The target is a YggU family protein from Archaea.

Target sequence: MNVKDYIANSKLRIRVTPNSNKTEIKGYDKERKVLLVCVAAPADKNKANLEVIKFFSKLLKKKVEIKTGLKNREKILLIND

Starting binder: GEEEEEEFTEEDFMMVMEIVSTYIAGDEEEFRKVVKRHVKRLLKSKEGREQIRSFAEMMESRGFQKNRAKYLLKILEQ

Folding the sequences together gives this model.
Amino acid sequence: MNVKDYIANSKLRIRVTPNSNKTEIKGYDKERKVLLVCVAAPADKNKANLEVIKFFSKLLKKKVEIKTGLKNREKILLIND
Amino acid sequence: GEEEEEEFTEEDFMMVMEIVSTYIAGDEEEFRKVVKRHVKRLLKSKEGREQIRSFAEMMESRGFQKNRAKYLLKILEQ
């Protein structure tokens, strides 16, 4: 799976499962058009959010922010060059 | 209301996100510019300072961009 293929208009839709053993991409839900992501951080809103930023920034080698969904498991990430 | 147990406003978290993501993925000029842009808000945000301090200490202990970590920690000592 190439994560960059799911970036459209500099945005990436994800769904987060917190409290996981490892931070990793589990797959892609084609019907909902969301990338499925396990996050090795508590369900605490900002701990999981920060882990998402760290993970995708490192993976993509790009600046990443959460554009929407700070309090929701479904989020839109903005990928900045 | 204060379900924001961490007292993060959306703007505070956006600041933290930008600093963290440019720490990891930005070049030195970009990182320094982002930090300087946010320094006044960072110093006024107790939760923002705590998050950045925790992040910087972790990065320093892991040996990842240690000079950037030291820079952040020095700013937080103001």
């Amino acid at each position: 799976m190439n994560v960059k293929d799911y970036i459209a208009n500099s945005k990436l839709r994800i769904r987060v499962t917190p409290n996981s053993n490892k931070t990793e991409i589990k797959g892609y839900d084609k019907e909902r058009k969301v990338l499925l992501v396990c996050v090795a951080a508590p369900a605490d809103k900002n701990k999981a959010n920060l882990e998402v930023i760290k993970f995708f920034s490192k993976l993509l080698k790009k600046k990443v922010e959460i554009k929407t969904g700070l309090k929701n498991r479904e989020k839109i990430l903005l990928i900045n060059d | 209301g204060e379900e924001e147990e961490e007292e993060f406003t959306e703007e505070d978290f956006m600041m933290v996100m930008e600093i963290v993501s440019t720490y990891i993925a930005g070049d030195e000029e970009e990182f320094r510019k982002v930090v300087k842009r946010h320094v006044k808000r960072l110093l006024k945000s107790k939760e923002g300072r705590e998050q950045i301090r925790s992040f910087a200490e972790m990065m320093e202990s892991r040996g990842f961009q240690k000079n950037r970590a030291k820079y952040l920690l020095k700013i937080l000592e103001q």

All structures and binding effects here are computed, and only experiments could confirm them.

## Step 1: Q51L

What does Q51L do in the binder's third helix? It is predicted to improve binding, giving a new best design, or incumbent. Gln51 only grazes the target's Leu50, whereas Leu51 rests against it, probably helping to bury that hydrophobic side chain.

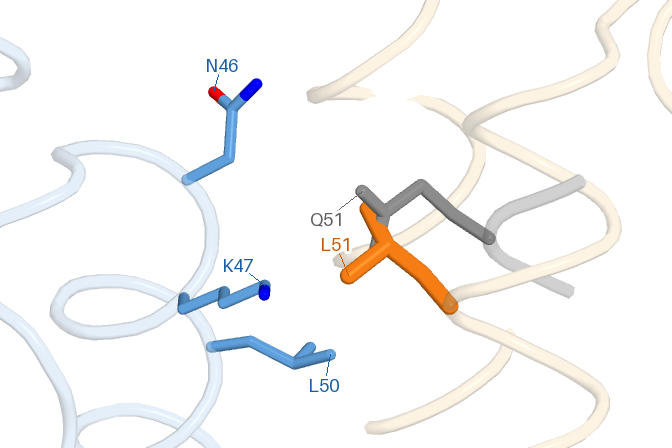
Q51L is shown with the old side chain in gray, the new in orange, and target Asn46, Lys47 and Leu50 in blue. Each close-up shows one of several predicted models, with close polar atoms joined by dashes; a bond that most other predictions lack is treated as absent in the text.

## Step 2: M14R+S21A

How does M14R+S21A fare in the first helix? The pair is expected to make a stronger binder and is kept. Met14 has no consistent partner, but Arg14 hydrogen-bonds to the target backbone at Ile66 and Lys67. Ala21 still touches target Lys63 while giving up serine's hydrogen bonds to Ser57 and the Val64 backbone. Neither mutation can be credited alone.

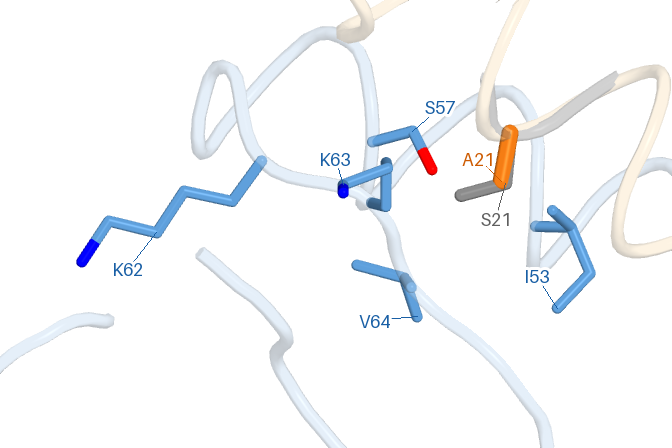
S21A appears beside target Ile53, Ser57, Lys62, Lys63 and Val64.

## Step 3: L51V

What about a shorter side chain, with L51V? The design is predicted to bind much worse. Valine hardly reaches the target's Leu50, and binder Val16 loses that contact too. Hydrophobicity apparently needs reach here.

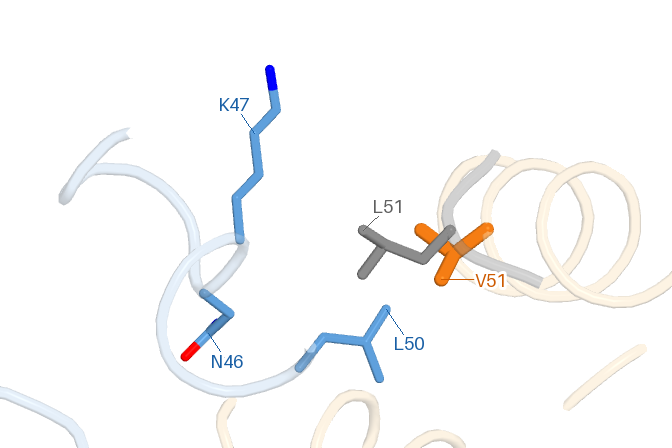
L51V is drawn with target Asn46, Lys47 and Leu50.

## Step 4: F13N+M17L+T22Q+E47T

What comes of F13N+M17L+T22Q+E47T? A much weaker binder is expected. In the incumbent, Phe13 lies against target Asn46, Asn49, Leu50 and Leu70, and Met17 against Ile53, Glu65 and Ile66. The variant cannot be placed reliably, so its contacts cannot single out a cause.

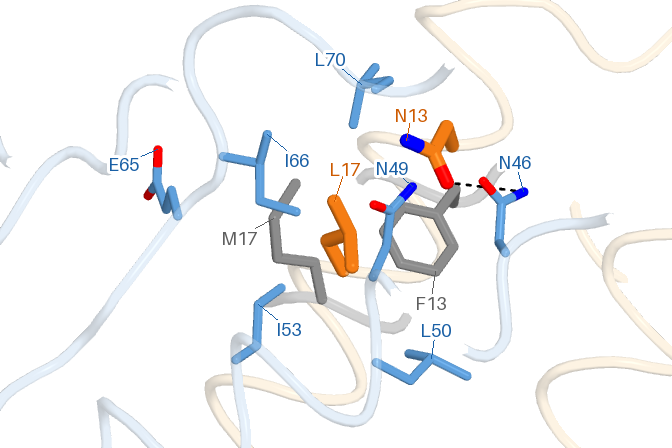
F13N and M17L appear among target Asn46, Asn49, Leu50, Ile53, Glu65, Ile66 and Leu70.

## Step 5: V20E+A25Y

How does the first helix take V20E+A25Y? Predicted binding is far worse, with no dependable binding geometry. Val20 normally covers target Leu50, and Ala25 sits against Lys62 and Lys63. Charge on a greasy patch, bulk in a small space, or both could be responsible.

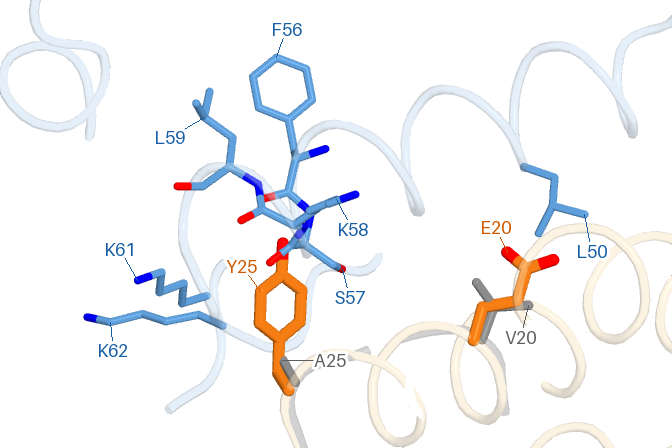
V20E+A25Y is overlaid on the incumbent's pose, near target Leu50, Ser57, Lys58 and Lys62.

## Step 6: F13Y+E30D

Do the conservative swaps F13Y+E30D matter? Yes: the variant is predicted to bind much worse. They alter both the binder's ring beside target Leu50 and its second-helix salt bridge to target Lys63. With the new placement uncertain, either could be the cause.

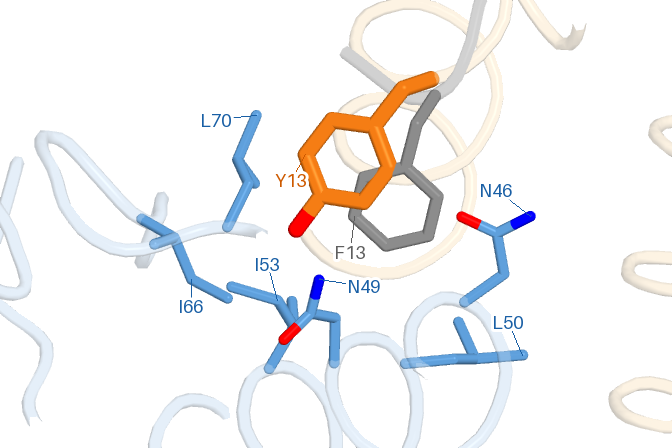
F13Y is shown with target Asn46, Asn49, Leu50, Ile53, Ile66 and Leu70.

## Step 7: R14M+M17S+E47K+L51A

Where does R14M+M17S+E47K+L51A lead? It is expected to give a far weaker binder. Met14 loses arginine's bonds to the target backbone, and Lys47 loses glutamate's hydrogen bond to target Asn46. Ser17 only brushes target Leu50 and Ile53, while Ala51 lets go of Leu50. These losses probably add up.

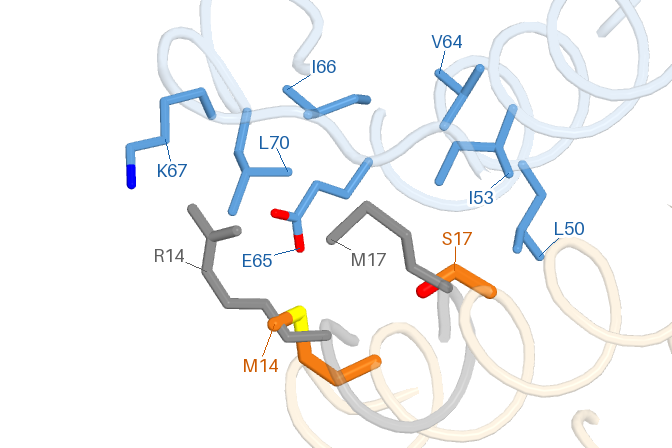
M17S and R14M appear near target Leu50, Ile53, Ile66 and Lys67.

## Step 8: I24M+L51K

What happens with I24M+L51K? Binding is predicted to be much worse. Met24 keeps isoleucine's target partners, Lys54, Ser57 and Lys58. Lys51, however, meets target Asn46 instead of Leu50, and binder Val20 also leaves Leu50. Uncovering that leucine is a plausible cause, though neither mutation is isolated.

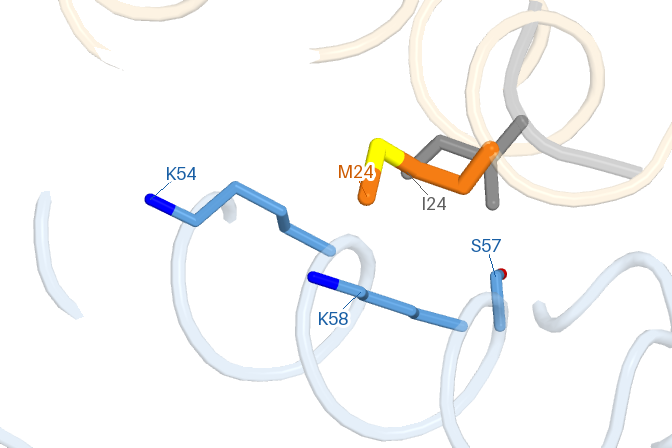
I24M is drawn beside target Lys54, Ser57 and Lys58.

## Step 9: F8Y

What does F8Y, an added hydroxyl in a binder loop, change? The result is expected to be a much weaker binder. Both rings lean on target Asn46, so local contacts explain little. Elsewhere, binder Arg62 comes close to target Lys58, where the like charges may repel.

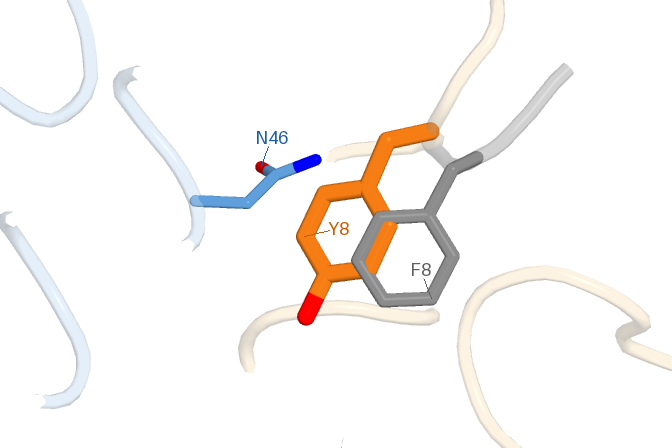
F8Y is shown next to target Asn46.

## Step 10: F13Y

And F13Y by itself? It is predicted to bind far worse, so this mutation could account for step 6 without E30D. The hydroxyl may not fit where Phe13 meets target Asn46, Asn49, Leu50 and Leu70, but no trustworthy complex emerges to check.

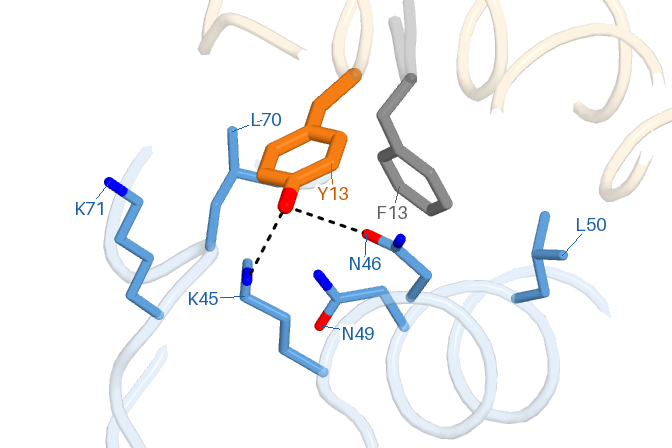
F13Y appears with target Lys45, Asn46, Asn49, Leu50, Leu70 and Lys71.

## Step 11: L51A

How does L51A do alone? A much weaker binder is expected, and its position on the target is uncertain. Alanine, like valine, is probably too short to replace leucine against the target's Leu50.

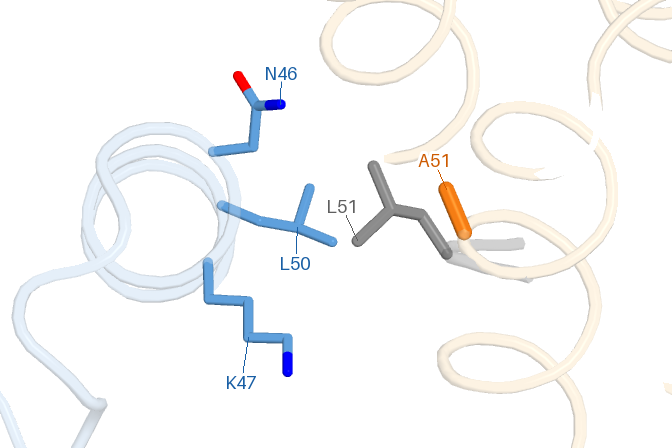
L51A is overlaid on the incumbent's pose, beside target Asn46, Lys47 and Leu50.

## Step 12: A25K

What follows from A25K in the first helix? The design is predicted to bind much worse and finds no convincing placement. Ala25 nestles against target Lys62 and Lys63, so another lysine plausibly brings both crowding and repulsion.

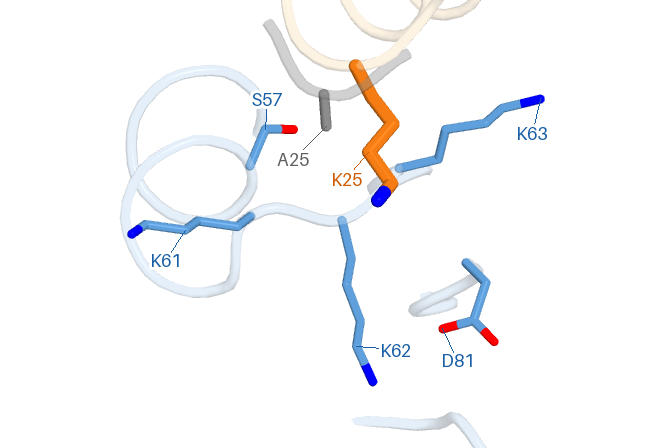
A25K is drawn with target Ser57, Lys61, Lys62, Lys63 and Asp81.

## Step 13: T22I

What about nearby T22I? Predicted binding is worse. Ile22 rests against target Lys63, which threonine only skims, and binder Met17 trades target Glu65 for Leu70. These contacts do not readily explain the decline.

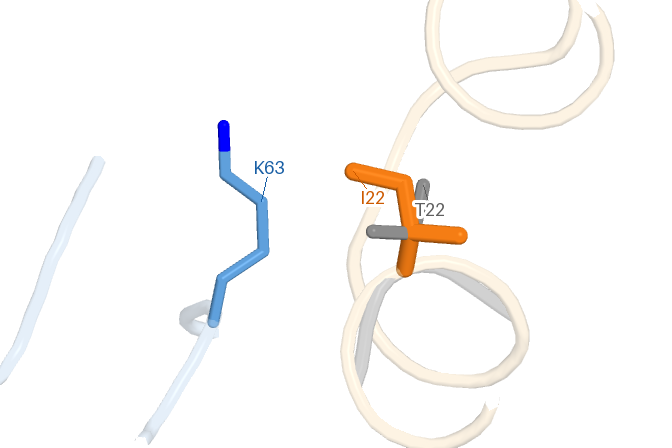
T22I is shown beside target Lys63.

## Step 14: F13Q+E47R+R62E+F64E

How does F13Q+E47R+R62E+F64E compare with the incumbent from step 2? It is predicted to bind better and takes its place. Binder positions 62 and 64 previously lack stable partners; now Glu62 forms a salt bridge with target Lys54, and Glu64 with Lys58. Arg47 pairs with target Asp44 and retains a hydrogen bond to Asn46. Gln13 touches the target more lightly than phenylalanine does. Charge matching may drive the gain, but the mutations are not tested separately.

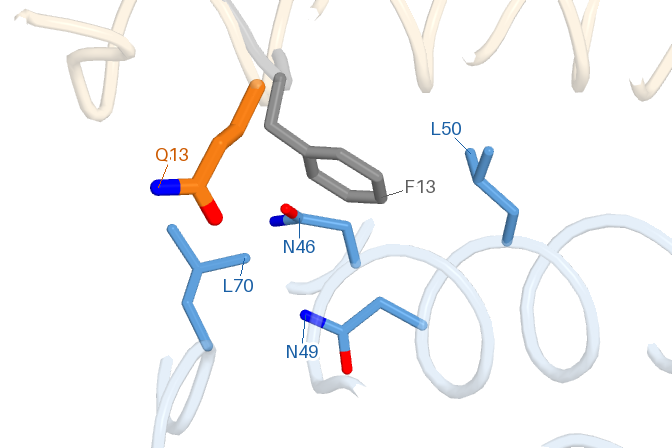
F13Q appears with target Asn46, Asn49, Leu50 and Leu70.

## Step 15: F8I+A21P

What does F8I+A21P do? It is expected to weaken binding greatly, and no reliable complex results. In the incumbent, Phe8 touches target Asn46 and Ala21 touches Lys63. Proline may distort the first helix, though losing the ring could also matter.

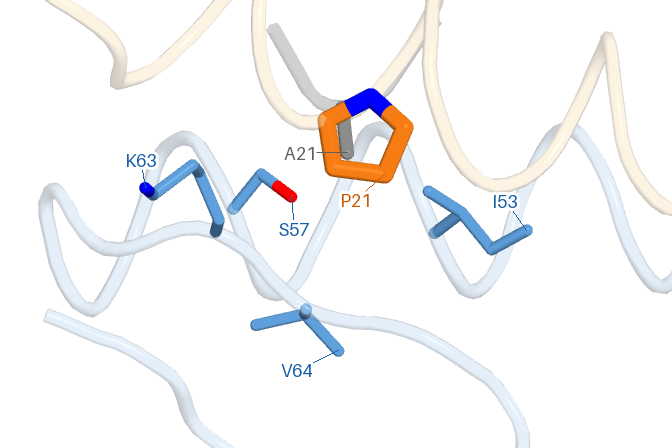
A21P is drawn with target Ile53, Ser57, Lys63 and Val64.

## Step 16: M17L

What does M17L do on its own? The design is predicted to bind better and becomes the incumbent. Met17 contacts target Ile53, Ile66 and Leu70, whereas Leu17 settles against Asn49, Leu50 and Ile53. Binder Gln13 gains a hydrogen bond to target Asn49, and binder Phe55 meets target Leu50 as binder Val16 leaves it. Leucine may fit the target helix more snugly; the loss in step 4 presumably reflects its companion mutations or the different background.

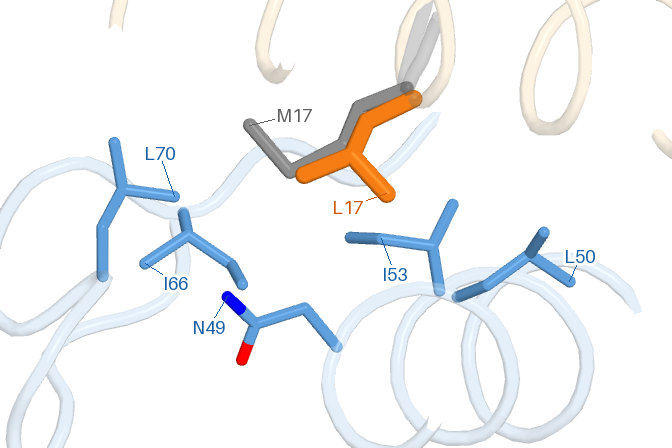
M17L is shown with target Asn49, Leu50, Ile53, Ile66 and Leu70.

## What the predictions favor

The best design comes from step 16. It carries F13Q+M14R+M17L+S21A+E47R+Q51L+R62E+F64E and is predicted to bind far better than the start.

Final binder: GEEEEEEFTEEDQRMVLEIVATYIAGDEEEFRKVVKRHVKRLLKSKRGRELIRSFAEMMESEGEQKNRAKYLLKILEQ

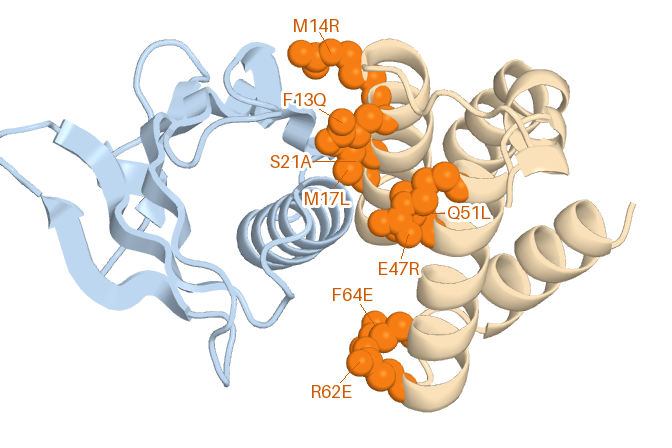
The final complex shows the target in pale blue, the binder in pale orange and the mutated side chains as orange spheres.

The predictions favor hydrophobic cover for the target's Leu50 and Ile53, supplied by binder Leu17, Val20 and Phe55. Leucine is also the preferred residue tried at binder position 51, although neither it nor Arg47 is among the final contacts.

Around that patch, the favored design meets the target's lysines with acids: binder Glu30, Glu62 and Glu64 pair with Lys63, Lys54 and Lys58, respectively. Binder Arg14 hydrogen-bonds to the backbone of a target strand, and Gln13 to target Asn46 and Asn49.

On the binder, the predictions argue against tyrosine at 8 or 13, isoleucine at 22, lysine at 25 and short side chains at 51. Glutamate at 20, proline at 21, tyrosine at 25 and lysine at 51 also look risky, though each is tested only alongside another mutation.